# Substitutions in a minibinder against a Hyphomicrobiales DUF3310 protein

The target, a DUF3310 domain-containing protein or possibly one domain of it: MNPSDEFLESPKAGLLRTLGFQDRSTGIVVDGRKIPLSLFLHVNKLTDFQHTIIKRVLDIEATQEDYSAAIQQIQHQADQLTRANWKPNKVDGDAVNRPDHYERFAIEPTFFARENGITWNLGNFLKYMCRFPFKNGVEDLRKAARYLAMEVRFLDGLQDWSR

The starting 83-residue minibinder: QKLEFKSAEELDIFVKALRYAADQKFGPVKGMSPSLEKYVRKTLKERLDFTEAEADAVILYLRFLTPETLKEGYEKYQRMLAQ

The site was largely nonpolar. The binder's first helix lay against target P11, K12, G14 and L15, while its third reached target L16, L19, F21, L39, H42, V43, I107 and F111. Structures and binding changes here were all computed, not measured. Each mutant was built on the running best, and substitutions always refer to the binder.

## K16M and A57E

Binder K16 had no steady contact, and A57 rested on target F21. Relative to the starting design, the pair improved predicted binding and became the running best. M16 stayed out of contact, while E57 kept F21 and added a salt bridge to target R24, the likeliest source of the gain.

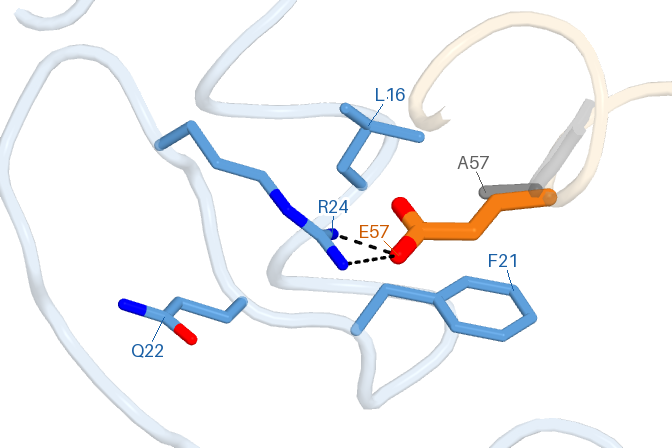
A57E near target F21 and R24, with the old side chain gray, the new one orange and target residues blue. These views use one predicted model apiece and draw its polar contacts as dashes; the text follows the consensus of the predictions, so the two can differ.

## A53E and E57W

Binder A53 grazed target R24, and E57 contacted F21 and R24. The predicted effect, judged against the running best, was a reduction. E53 reached target F21, and W57 spread over L16, L19, G20, F21 and P36, hydrogen-bonding to L19's backbone. Those gains perhaps could not repay the lost salt bridges from binder E57 to target R24 and from binder K30 to target E103.

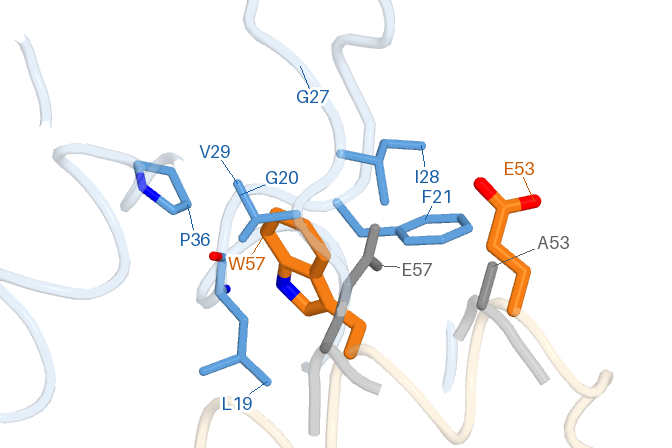
E57W and A53E near target L19, G20, F21 and P36.

## A53D and E57A

Again the substitutions replaced A53, beside target R24, and its salt-bridge partner E57. With both in the binder, predicted affinity fell. A57 still touched target F21, but D53 found no steady partner, so the short aspartate apparently could not take over the R24 pairing.

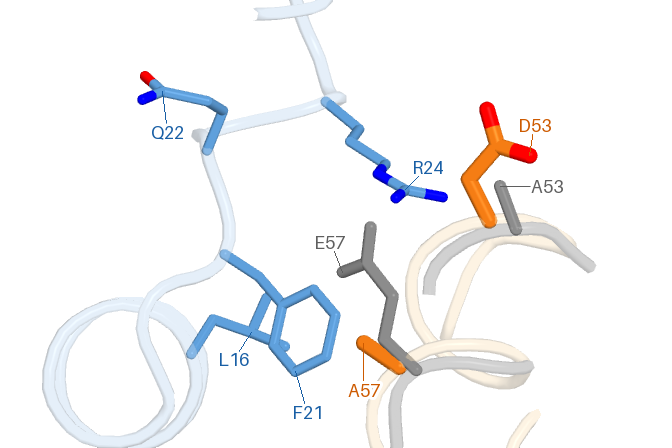
E57A and A53D near target F21 and R24.

## L11K and L65M

Binder L11 nestled against target P11, K12 and L15, and L65 against V43. Afterward, the binder showed a large loss in predicted affinity and could not be placed reliably. Lysine next to target K12 and a nonpolar patch was the more obvious suspect, though M65 may have contributed.

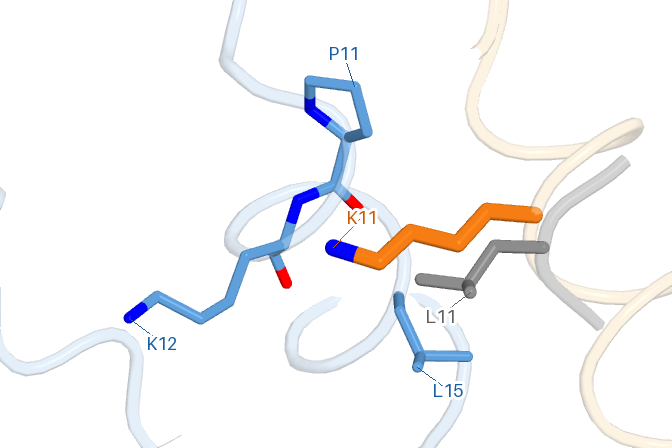
L11K near target P11, K12 and L15.

## F50Q, E57Y and Y61V

Binder F50 touched target K12, E57 contacted F21 and R24, and Y61 spanned L19, L39, H42 and V43. Basically, this trio pushed predicted binding far downward, leaving no dependable pose. Giving up two interface rings and a salt bridge probably removed too much at once.

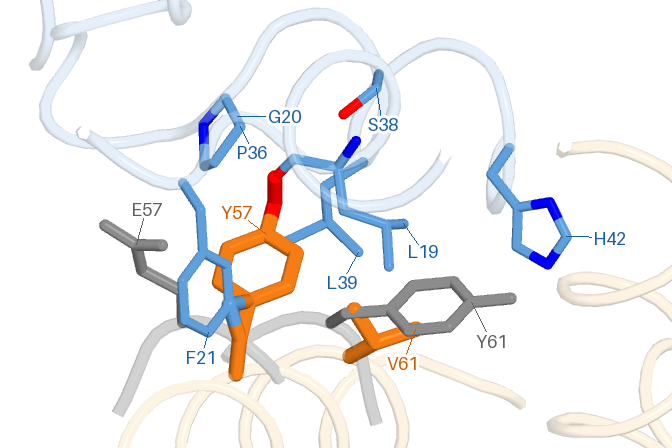
E57Y and Y61V near target L19, F21, L39 and H42.

## L11Q, E54Q and F64L

Binder L11 sat on target P11, K12 and L15. E54 touched L16 and paired with K12, while F64 covered A106, I107 and F111. The mutant greatly weakened modelled binding, and its position became uncertain. Added polarity, a neutralized charge and a smaller hydrophobe could each have hurt.

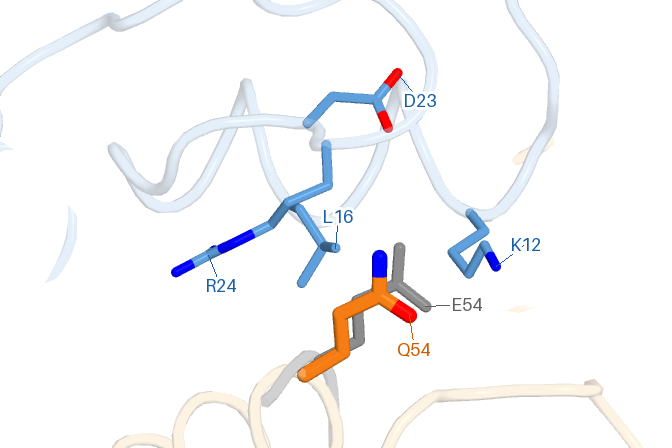
E54Q near target K12 and L16, with the mutant laid onto the earlier design's pose.

## A53Q and L65K

Binder A53 only brushed target R24, whereas L65 leaned on V43. The predicted effect was a steep reduction, with no trustworthy binding arrangement. Putting a charge against valine's nonpolar side chain was a plausible cost, but it was not tested alone.

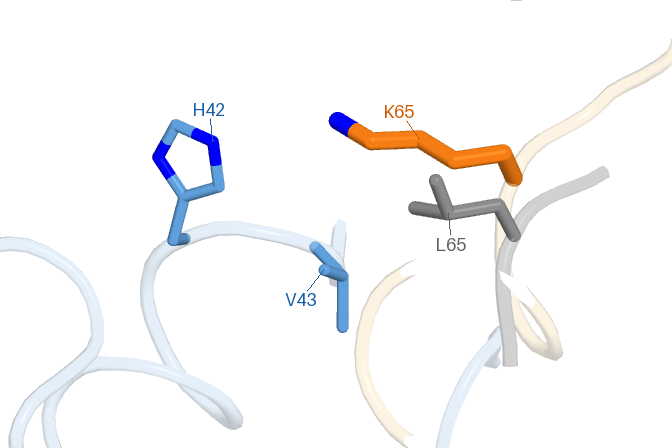
L65K near target H42 and V43.

## L11A, E57V and F64Y

Binder L11 contacted target P11, K12 and L15; E57 met F21 and R24; F64 covered A106, I107 and F111. With these substitutions, expected affinity fell sharply. A11 kept only target L15, V57 touched L19 and F21 without a salt bridge, and Y64 lost A106. New contacts from binder F5, V15 and F50 apparently could not compensate.

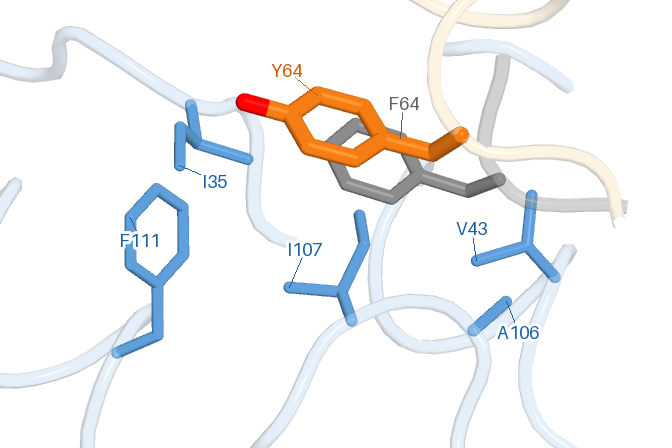
F64Y near target A106, I107 and F111.

## V58I and L65Y

Binder V58 skimmed target L16, and L65 rested on V43. The mutant showed a large predicted loss relative to the running best and had no reliable pose. Tyrosine may have been too bulky beside target V43, although isoleucine could also have fitted poorly.

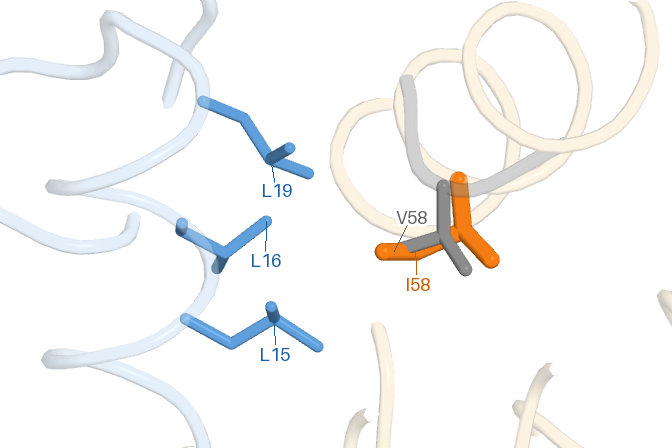
V58I near target L15, L16 and L19.

## E54D and L60F

Binder E54 paired with target K12 and touched L16, while L60 lay against F21, I35 and L39. Together, the substitutions drove computed binding far down and left the placement unresolved. Aspartate, one carbon shorter, may have struggled to reach K12, or the new ring may not have suited these surroundings.

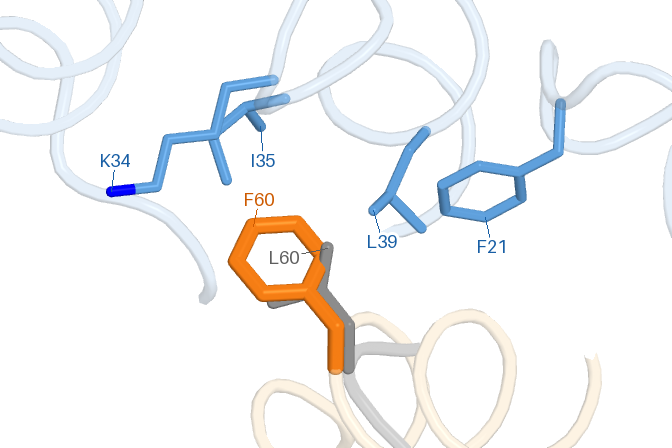
L60F near target F21, I35 and L39, with the mutant laid onto the earlier design's pose.

## L11V and L60I

Binder L11 touched target P11, K12 and L15, and L60 touched F21, I35 and L39. This mutant reduced predicted binding severely. V11 lost target K12, I60 kept only F21, and binder K30 lost its salt bridge to target E103. Both replacements branch close to the backbone, which probably cost them leucine's reach.

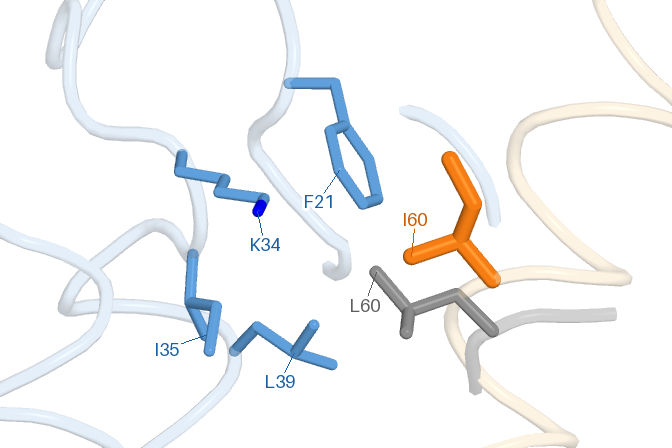
L60I near target F21, I35 and L39.

## L48A, A53E and V58L

Binder L48 had no steady contact, while A53 and V58 grazed target R24 and L16, respectively. The predicted effect was an improvement, making this the running best. A48 stayed out of contact, E53 brushed target Q22 and R24, and L58 brushed L15 and L16. Such light contacts explained little, but binder E54 gained a salt bridge to target R24 and binder F5 reached target P11, suggesting better overall seating.

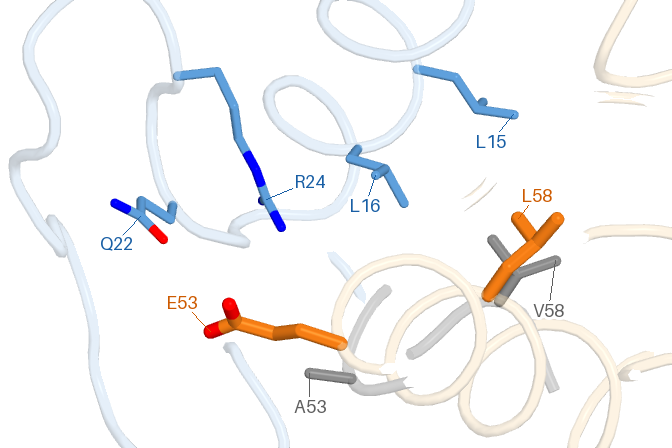
V58L and A53E near target L15, L16, Q22 and R24.

## E57W and L60F

Binder E57 contacted target F21 and R24, and L60 now touched F21 and L39. With both rings in the binder, predicted affinity rose, and the mutant was carried forward. W57 covered target G20, F21 and P36, its indole hydrogen-bonding to L19's backbone, while F60 sat on L39. Binder D12 gained a hydrogen bond to target H42.

Both substitutions had appeared in losing mutants, so context seemed to matter. Here binder E54 lost target R24, but E53 paired with it, perhaps letting position 57 trade charge for surface coverage.

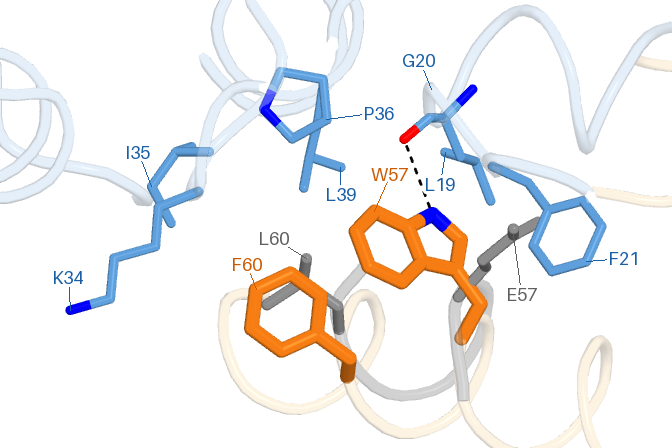
E57W and L60F near target L19, F21, P36 and L39.

## F60I and Y61I

Binder F60 rested on target L39. Y61 spanned L19, L39, H42 and V43 and hydrogen-bonded to H42. After the substitutions, the binder showed a major loss in expected affinity and no credible pose. Isoleucine offers neither a broad ring nor a hydroxyl, so hydrophobicity alone was probably insufficient.

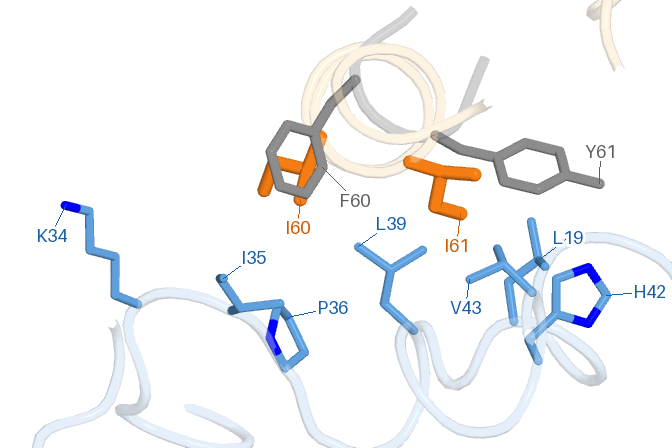
Y61I and F60I near target L19, L39, H42 and V43.

## E53D and L58K

Binder E53 touched target F21 and paired with R24, despite nearby D23's like charge. L58 lay against target L19. Basically, the pair sent modelled binding steeply downward, with no settled placement. A shorter acid and a charge against leucine were both plausible causes.

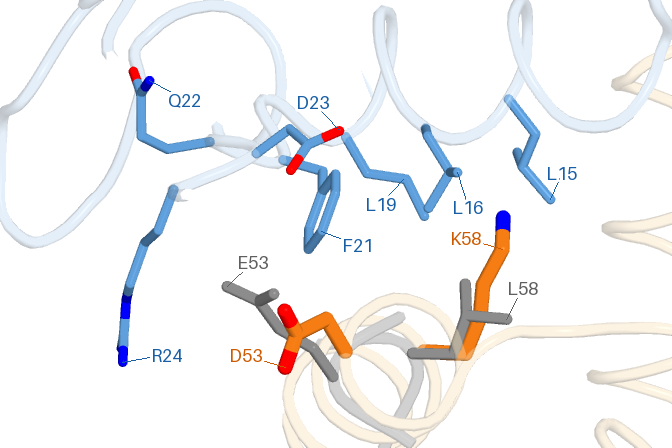
E53D and L58K near target L19, F21 and R24, with the mutant laid onto the earlier design's pose.

## E53Y and E72K

Binder E53 and E72 formed salt bridges with target R24 and K45, respectively. The mutant cut predicted binding heavily. Y53 touched R24 without offering a countercharge, and K72 sat close to positively charged K45. Losing both bridges and adding repulsion likely explained the drop.

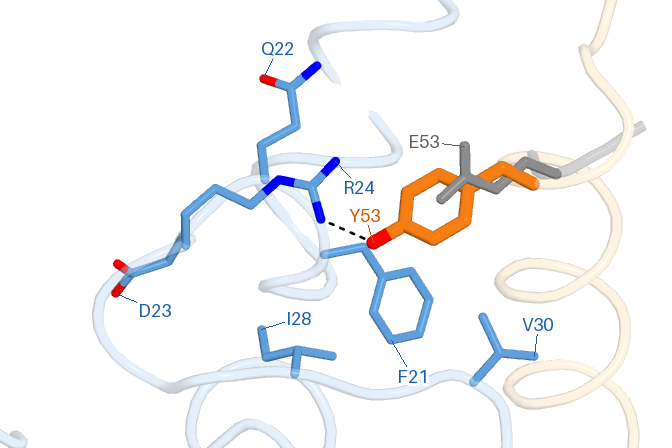
E53Y near target F21, D23 and R24.

## What this target wants from a binder

The overall best carried K16M, L48A, A53E, A57W, V58L and L60F: QKLEFKSAEELDIFVMALRYAADQKFGPVKGMSPSLEKYVRKTLKERADFTEEEADWLIFYLRFLTPETLKEGYEKYQRMLAQ

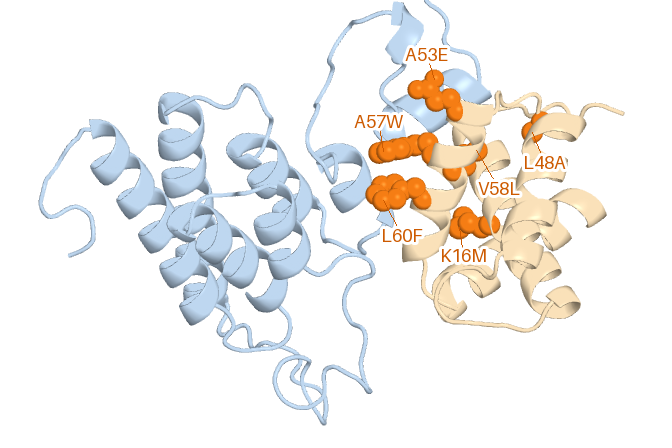
The final complex, with the target pale blue, the binder pale orange and side chains that differ from the start as orange spheres.

Its predicted binding was far better than the start's, with a confidently modelled interface. Because substitutions always came in groups, individual preferences remained inferences.

The predictions favored a nonpolar center: leucine at binder 11, 58 and 65 against target L15, L19 and V43, respectively. They favored rings at binder F50 (target K12 and L16), Y61 (L19, L39, H42 and V43) and F64 (I107 and F111). Binder W57 over target F21 and P36, and F60 on L39, were favored only as a pair, once A48, E53 and L58 were present. Around that center, binder glutamates 53, 54 and 72 complemented target R24, K12 and K45.

The predictions disfavored mutants that put lysine on nonpolar contacts or beside target K45, shortened those glutamates, shrank the rings, or replaced binder L11 or L65.